Student: The target is an HdeA/HdeB family protein from Hyphomicrobiales. All structures and binding effects here come from computation, not experiment.

Target sequence: MKQLVLTAAIVLATSTTLMAQGRPDSLMMTCAQAAGLVRSSGAAVVGTGPRLYDRYVSTKAYCTPMQYIDPAWVATRDVQACNIGYLCKEQTLEFNR

Starting binder: NAAIKIEIAIIMYLIKQLVRQPDKKLRKISYKIIKFRIKLTIRIVKRLIRSADSESREELKTLLKELKNQLAVLEDFMRDNN

Co-folded model of the target and the binder:
């Protein structure tokens, strides 16, 4: 009984730490690491500043068919303007004339 | 160093237009122009690093890394889409 309680406590403690896992932050990576993360993942949510994050994609295939890709430059640990991939953008419609 | 930053901004704008270009022939023309501008700017920056003071040299090294990233992404885009 004591070993089953001890085993359960260890499992609960390890589960709690796994739930605290954070989002990749471009400011904590080199430009090569951040771009490599997006390329290897295909699509990744990456933090790019305090409370700033977006979903970055490596190709248009990770966007909906109605979207187009727009290159994204973000700050990284070693450079200020690193292209890590693309944002999916909606086609803009002109409503103001 | 301001002139190099302006050139990088122009390169970023041209890449943005290239990515949006649906015509493969026009994309290839734009690619050649942008590639030439990037490679030329890299050569200029490498020369400037040799004669720069310590503060300017570190800034120029950062700009060089940005230019190399721009070139790599340009090549990857063309490989994936042409």
């Amino acid at each position: 009984m004591k070993q089953l309680v001890l085993t359960a406590a260890i499992v609960l403690a390890t589960s709690t730490t796994l739930m605290a896992q954070g989002r990749p932050d471009s400011l904590m990576m080199t430009c090569a690491q951040a771009a490599g993360l997006v390329r290897s993942s295909g699509a990744a949510v990456v933090g790019t500043g305090p409370r700033l994050y977006d979903r970055y994609v490596s190709t248009k295939a990770y966007c909906t068919p109605m979207q187009y890709i727009d290159p994204a430059w973000v700050a990284t640990r070693d450079v200020q303007a690193c292209n890590i991939g693309y944002l999916c953008k909606e086609q803009t419609l002109e409503f103001n004339r | 160093n301001a002139a190099i930053k302006i050139e990088i901004a122009i390169i970023m704008y041209l890449i943005k237009q290239l990515v949006r270009q649906p015509d493969k022939k026009l994309r290839k023309i734009s690619y050649k122009i942008i590639k030439f501008r990037i490679k030329l700017t890299i050569r200029i920056v490498k020369r400037l690093i040799r004669s720069a003071d310590s503060e300017s040299r570190e800034e120029l090294k950062t700009l060089l890394k940005e230019l190399k990233n721009q070139l790599a992404v340009l090549e990857d885009f063309m490989r994936d889409n042409n």

What happens when binder valine 19 goes to alanine and phenylalanine 77 to tryptophan?

Tutor: Val19, in helix 1, touches target Ile69, Pro71 and Tyr86, and Phe77, in helix 3, also meets Tyr86. The mutant is predicted to bind more weakly, so the start remains the working design. Trp77 still reaches Tyr86, but Ala19 keeps only Pro71. Lost nonpolar contact may matter, though either mutation could be responsible.

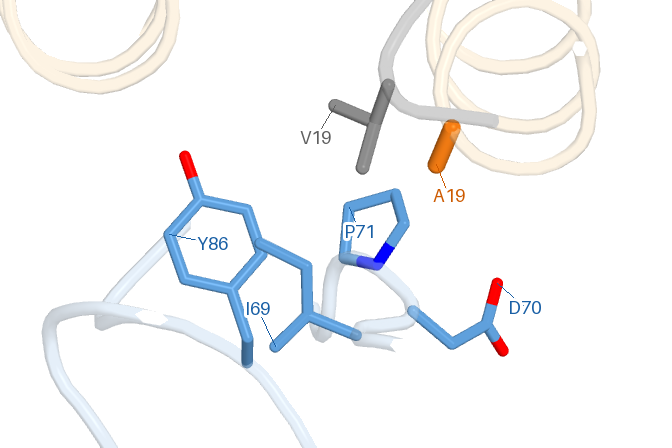
Valine 19 to alanine, with the old side chain gray, the new one orange, and target Ile69, Pro71 and Tyr86 blue. These views use one predicted model apiece and draw its polar contacts as dashes; only those that persist from model to model count as bonds in the text.

Student: And valine 73 to asparagine?

Tutor: Val73, in helix 3, rests against target Asn83. The modelled interaction gets much weaker, and no reliable bound arrangement emerges. Burying a polar amide here may cost more than its hydrogen bonds repay.

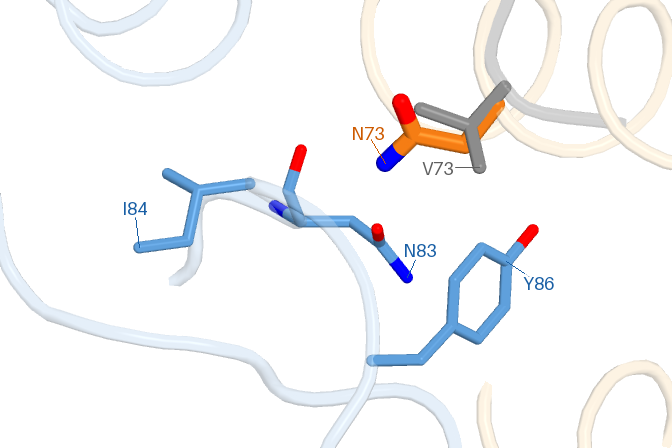
Valine 73 to asparagine, overlaid on the earlier pose near target Asn83 and Tyr86.

Student: What about lysine 65 to arginine with phenylalanine 77 to leucine?

Tutor: These helix 3 residues touch target Val79 and Tyr86, respectively. The pair is predicted to be strongly deleterious. The binder's placement becomes uncertain, so contacts cannot tell us why.

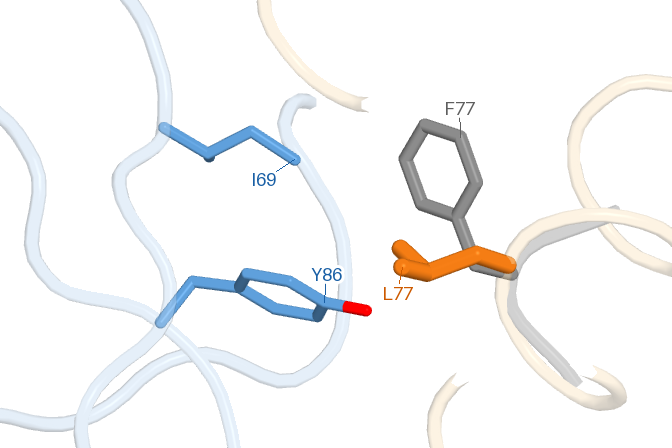
Phenylalanine 77 to leucine, overlaid on the earlier pose near target Ile69 and Tyr86.

Student: Lysine 65 to leucine with arginine 79 to glutamate?

Tutor: Lys65 lies against target Val79, while the binder's Arg79, further along helix 3, has no steady partner. This mutant is predicted to bind more tightly and becomes the working design. Leu65 still touches Val79, and a nonpolar side chain plausibly suits that neighbor, though the charge reversal may also contribute.

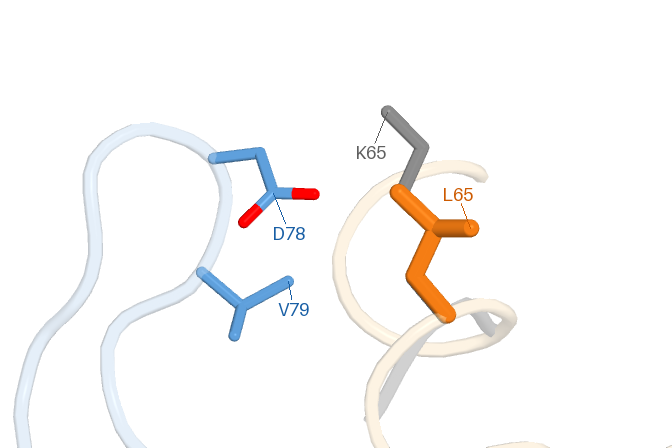
Lysine 65 to leucine beside target Asp78 and Val79.

Student: How about arginine 47 to leucine and glutamate 66 to asparagine?

Tutor: Arg47, in helix 2, makes no lasting target contact. Glu66, in helix 3, touches target Val79 and Ala81 and hydrogen-bonds to the backbone of Gln80 and Ala81. The mutant underperforms badly in silico. Leu47 stays out of contact and Asn66 retains only Val79, suggesting that asparagine is too short.

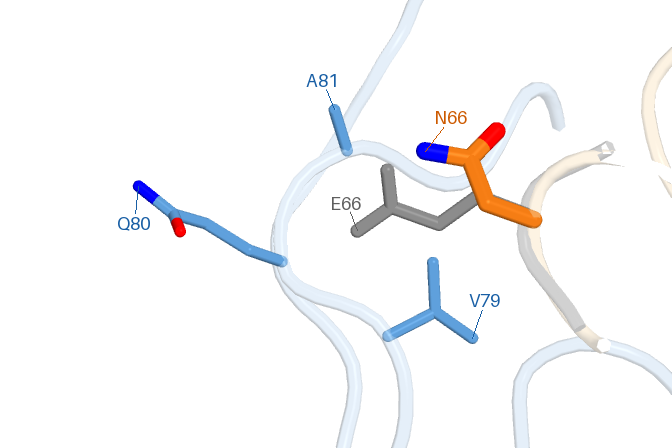
Glutamate 66 to asparagine beside target Val79, Gln80 and Ala81.

Student: What does valine 73 to phenylalanine do?

Tutor: Valine touches only target Asn83. The mutation is predicted to be neutral and is not kept. The ring also reaches target Pro71, Gly85 and Tyr86, but losses elsewhere, including binder Arg20's contact with target Tyr68, may offset that gain.

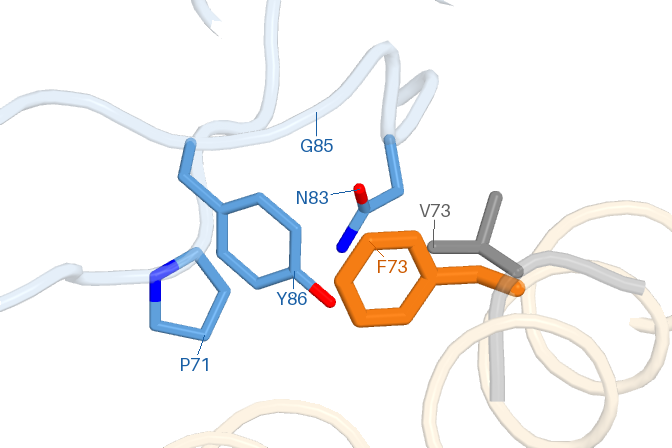
Valine 73 to phenylalanine among target Pro71, Asn83, Gly85 and Tyr86.

Student: Suppose isoleucine 15 and phenylalanine 77 both go to glutamate?

Tutor: Ile15, in helix 1, leans on target Trp73, and Phe77 on target Tyr86. Predicted binding is far weaker, with no dependable pose. Carboxylates are probably poor substitutes for nonpolar groups against these rings.

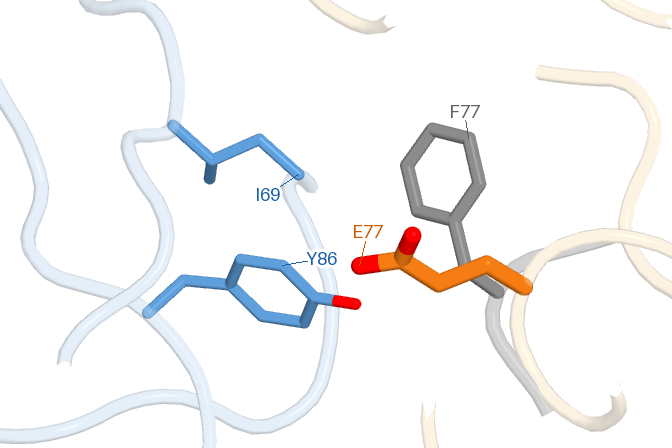
Phenylalanine 77 to glutamate, overlaid on the earlier pose near target Ile69 and Tyr86.

Student: And leucine 65 to phenylalanine?

Tutor: Leu65 sits against target Val79. The modelled interaction weakens sharply. Phe65 only grazes target Asp78 and Val79, and binder Ile15 loses target Trp73. Perhaps the rigid ring fits poorly and shifts the binder.

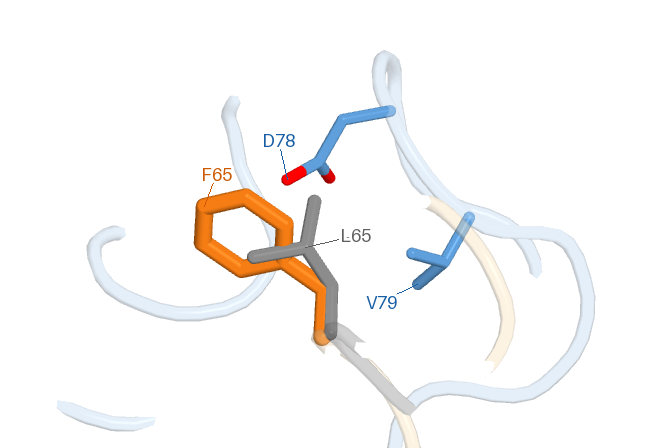
Leucine 65 to phenylalanine beside target Asp78 and Val79.

Student: Valine 73 to leucine with phenylalanine 77 to glutamine?

Tutor: The originals contact target Asn83 and Tyr86, respectively. This mutant is predicted to bind much more weakly and cannot be placed with confidence. Trading the ring for a polar amide is a plausible cause, but leucine's part is unresolved.

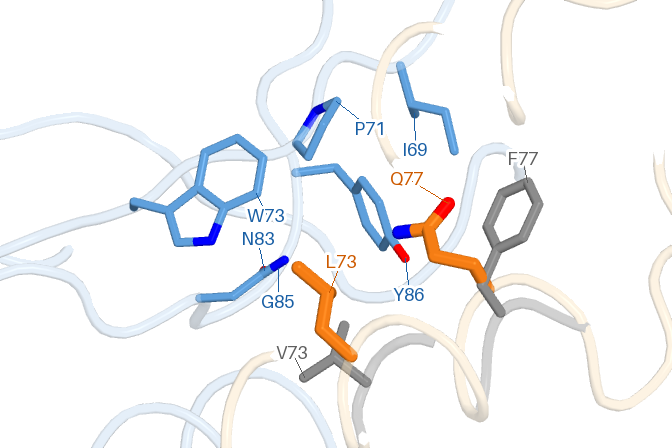
Valine 73 to leucine and phenylalanine 77 to glutamine, overlaid on the earlier pose near target Asn83 and Tyr86.

Student: What about lysine 16 to alanine with phenylalanine 77 to leucine?

Tutor: Lys16, in helix 1, forms a salt bridge with target Asp70 and touches Pro71 and Trp73, while Phe77 meets target Tyr86. The pair is predicted to be highly deleterious, leaving no trustworthy pose. Alanine cannot form the bridge and leucine lacks the ring, and either loss could matter.

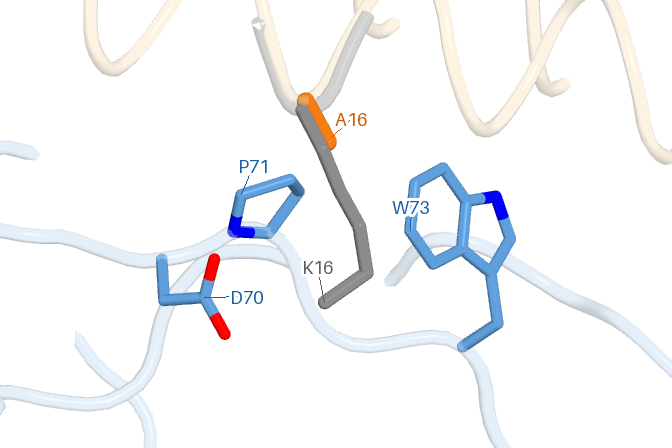
Lysine 16 to alanine, overlaid on the earlier pose near target Asp70, Pro71 and Trp73.

Student: How does aspartate 80 to asparagine fare?

Tutor: Asp80, late in helix 3, forms a salt bridge with target Arg39 and touches Thr59. The mutant underperforms in silico. Asn80 holds no steady contact despite its similar size, so the negative charge seems important.

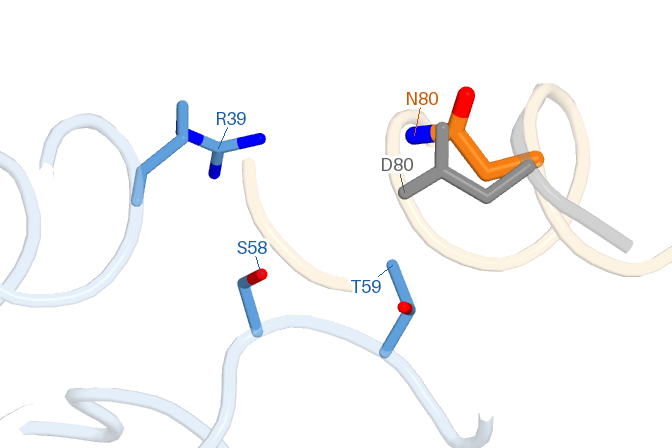
Aspartate 80 to asparagine beside target Arg39 and Thr59.

Student: Lysine 16 to tryptophan with asparagine 69 to serine?

Tutor: Lys16 pairs with target Asp70. Asn69, in helix 3, touches target Cys31 and Asn83, hydrogen-bonding to the latter's backbone. The modelled interaction gets far weaker and its geometry is uncertain. Tryptophan removes the charge, and serine may fall short of that backbone.

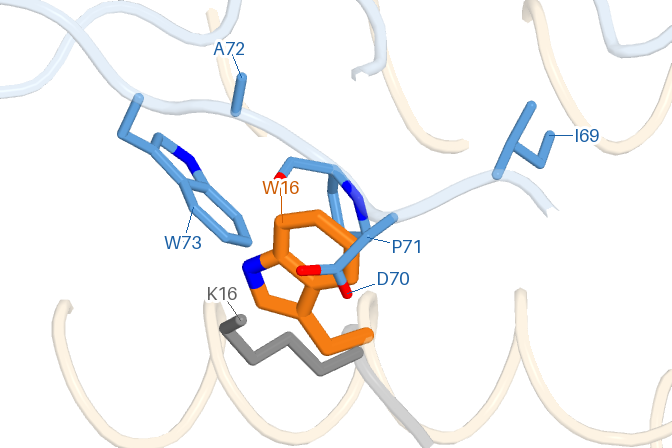
Lysine 16 to tryptophan, overlaid on the earlier pose near target Asp70, Pro71 and Trp73.

Student: And lysine 16 to arginine?

Tutor: Besides pairing with target Asp70, lysine touches Pro71 and Trp73. Predicted binding is about the same, so lysine stays. Arg16 keeps the bridge and the Pro71 contact, suggesting that either positive side chain serves.

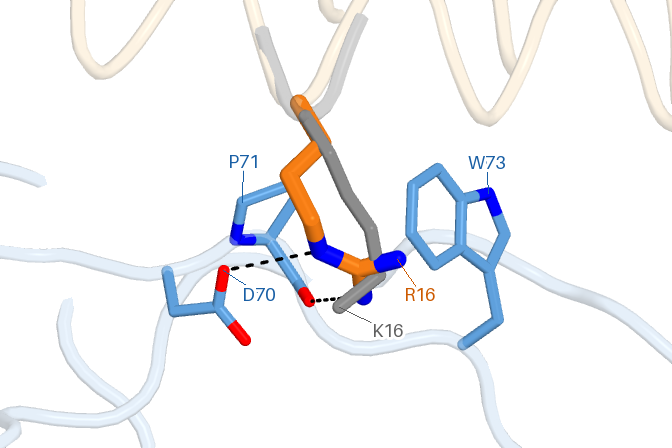
Lysine 16 to arginine beside target Asp70, Pro71 and Trp73.

Student: What does glutamate 66 to methionine do?

Tutor: Glu66 spans target Val79 and Ala81, with hydrogen bonds to the nearby backbone. The mutation is predicted to be beneficial and joins the working design. Met66 gives up those bonds but touches both residues, and binder Gln70 gains contacts with target Trp73 and Asn83. Reach and nonpolar contact seem to matter more here than the backbone bonds.

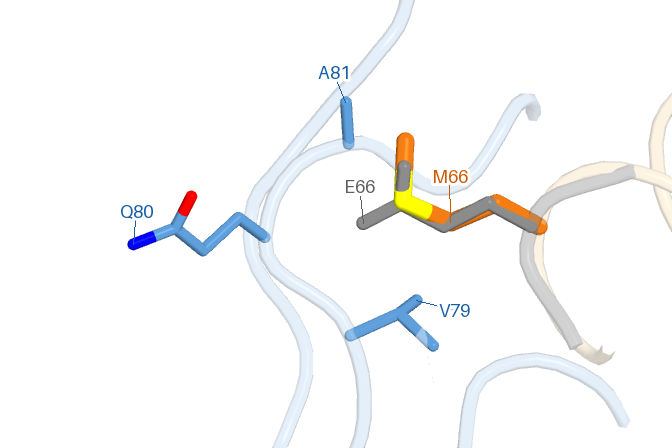
Glutamate 66 to methionine beside target Val79, Gln80 and Ala81.

Student: Threonine 62 to proline with glutamine 70 to tyrosine?

Tutor: Both are in helix 3. Thr62 just brushes target Asp78 and Val79, while Gln70 hydrogen-bonds to target Trp73 and Asn83. The mutant outperforms the working design in silico and replaces it. Pro62 remains peripheral, whereas Tyr70 lies against Trp73 and Asn83 and hydrogen-bonds to the backbone of target Ala81. That could explain the gain, but an effect of proline cannot be excluded.

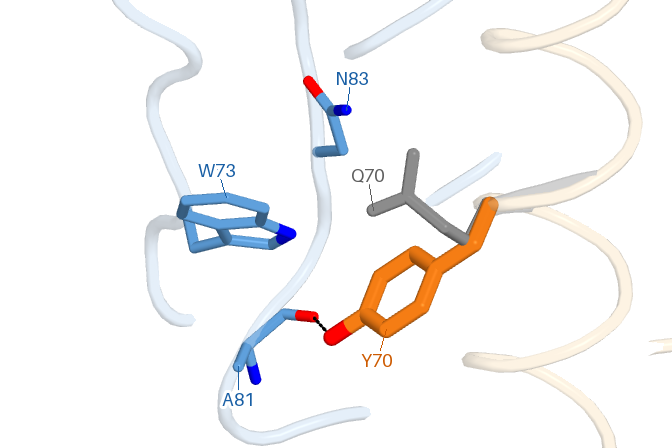
Glutamine 70 to tyrosine among target Trp73, Ala81 and Asn83.

Student: How about valine 19 to tyrosine and valine 73 to tryptophan?

Tutor: Val19 nestles among target Ile69, Pro71 and Tyr86, and Val73 meets target Asn83. The mutant is predicted to bind far more weakly, with no clear docking position. Two bulky rings may overcrowd this patch.

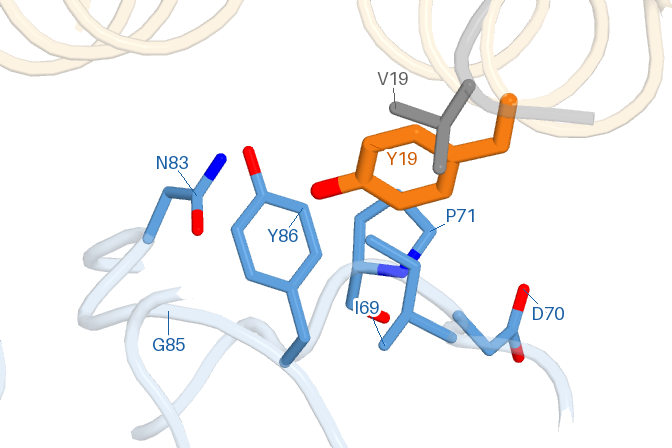
Valine 19 to tyrosine, overlaid on the earlier pose near target Ile69, Pro71 and Tyr86.

Student: And phenylalanine 77 to valine?

Tutor: Phe77 now touches target Ile69 as well as Tyr86. This mutation alone is predicted to be strongly deleterious. No convincing pose remains, but valine is probably too small to cover the same surface.

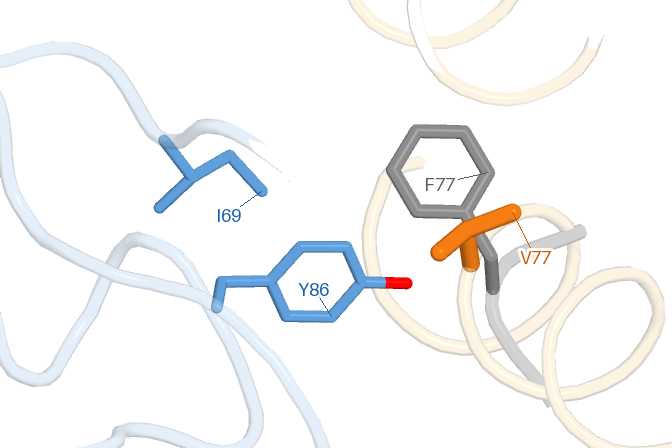
Phenylalanine 77 to valine, overlaid on the earlier pose near target Ile69 and Tyr86.

Student: Methionine 12 to asparagine with lysine 16 to glutamate?

Tutor: Met12, in helix 1, rests on target Trp73, and Lys16 pairs with target Asp70. The mutant underperforms greatly in silico, and its placement is unreliable. Glutamate would likely repel Asp70, while asparagine offers Trp73 less nonpolar surface.

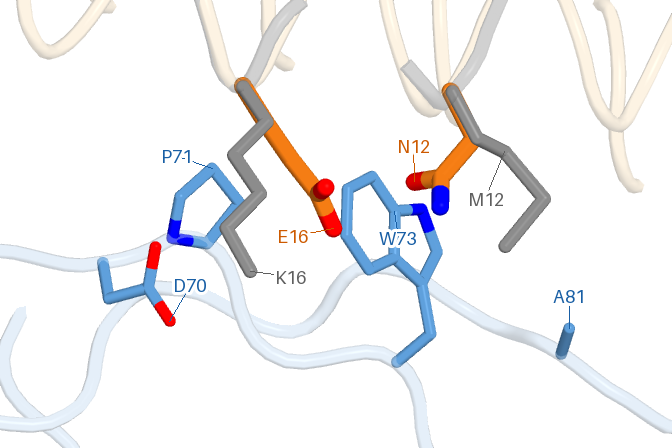
Methionine 12 to asparagine and lysine 16 to glutamate, overlaid on the earlier pose near target Asp70 and Trp73.

Student: Which design is best overall?

Tutor: The one carrying Pro62, Leu65, Met66, Tyr70 and Glu79. It is predicted to bind far more tightly than the start, with a confidently modelled interface.

Final binder: NAAIKIEIAIIMYLIKQLVRQPDKKLRKISYKIIKFRIKLTIRIVKRLIRSADSESREELKPLLLMLKNYLAVLEDFMEDNN

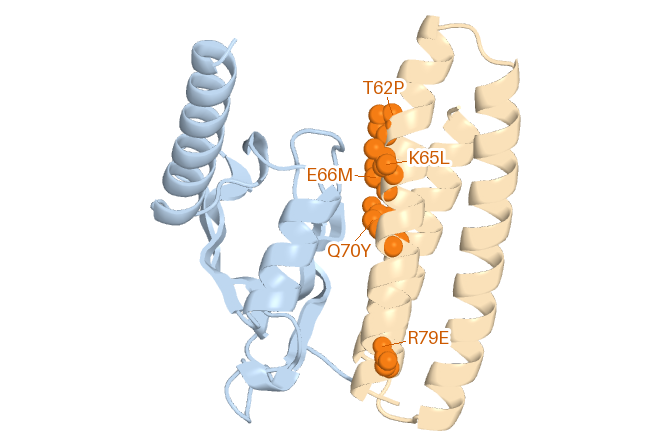
The final complex, with the target pale blue, the binder pale orange and side chains that differ from the start as orange spheres.

Student: So what does this target want from a binder?

Tutor: The predictions favor nonpolar contact from helices 1 and 3. Binder Met12, Ile15 and Tyr70 cover target Trp73, while binder Val19 and Phe77 meet target Ile69 and Tyr86. Near target Val79, they favor flexible nonpolar side chains, leucine at 65 and methionine at 66.

They also favor matched charges: lysine or arginine at 16 for target Asp70, and aspartate at 80 for target Arg39, which binder Asp76 also engages. Binder Asn69 and Tyr70 add hydrogen bonds to the target's backbone.

Single mutations argue against phenylalanine at 65, asparagine at 73 or 80, and valine at 77. Paired mutations suggest, less firmly, avoiding polar residues at 12 and 15, loss of the positive charge at 16, resizing Val19, shortening 66 or 69, and the other tested replacements for Phe77.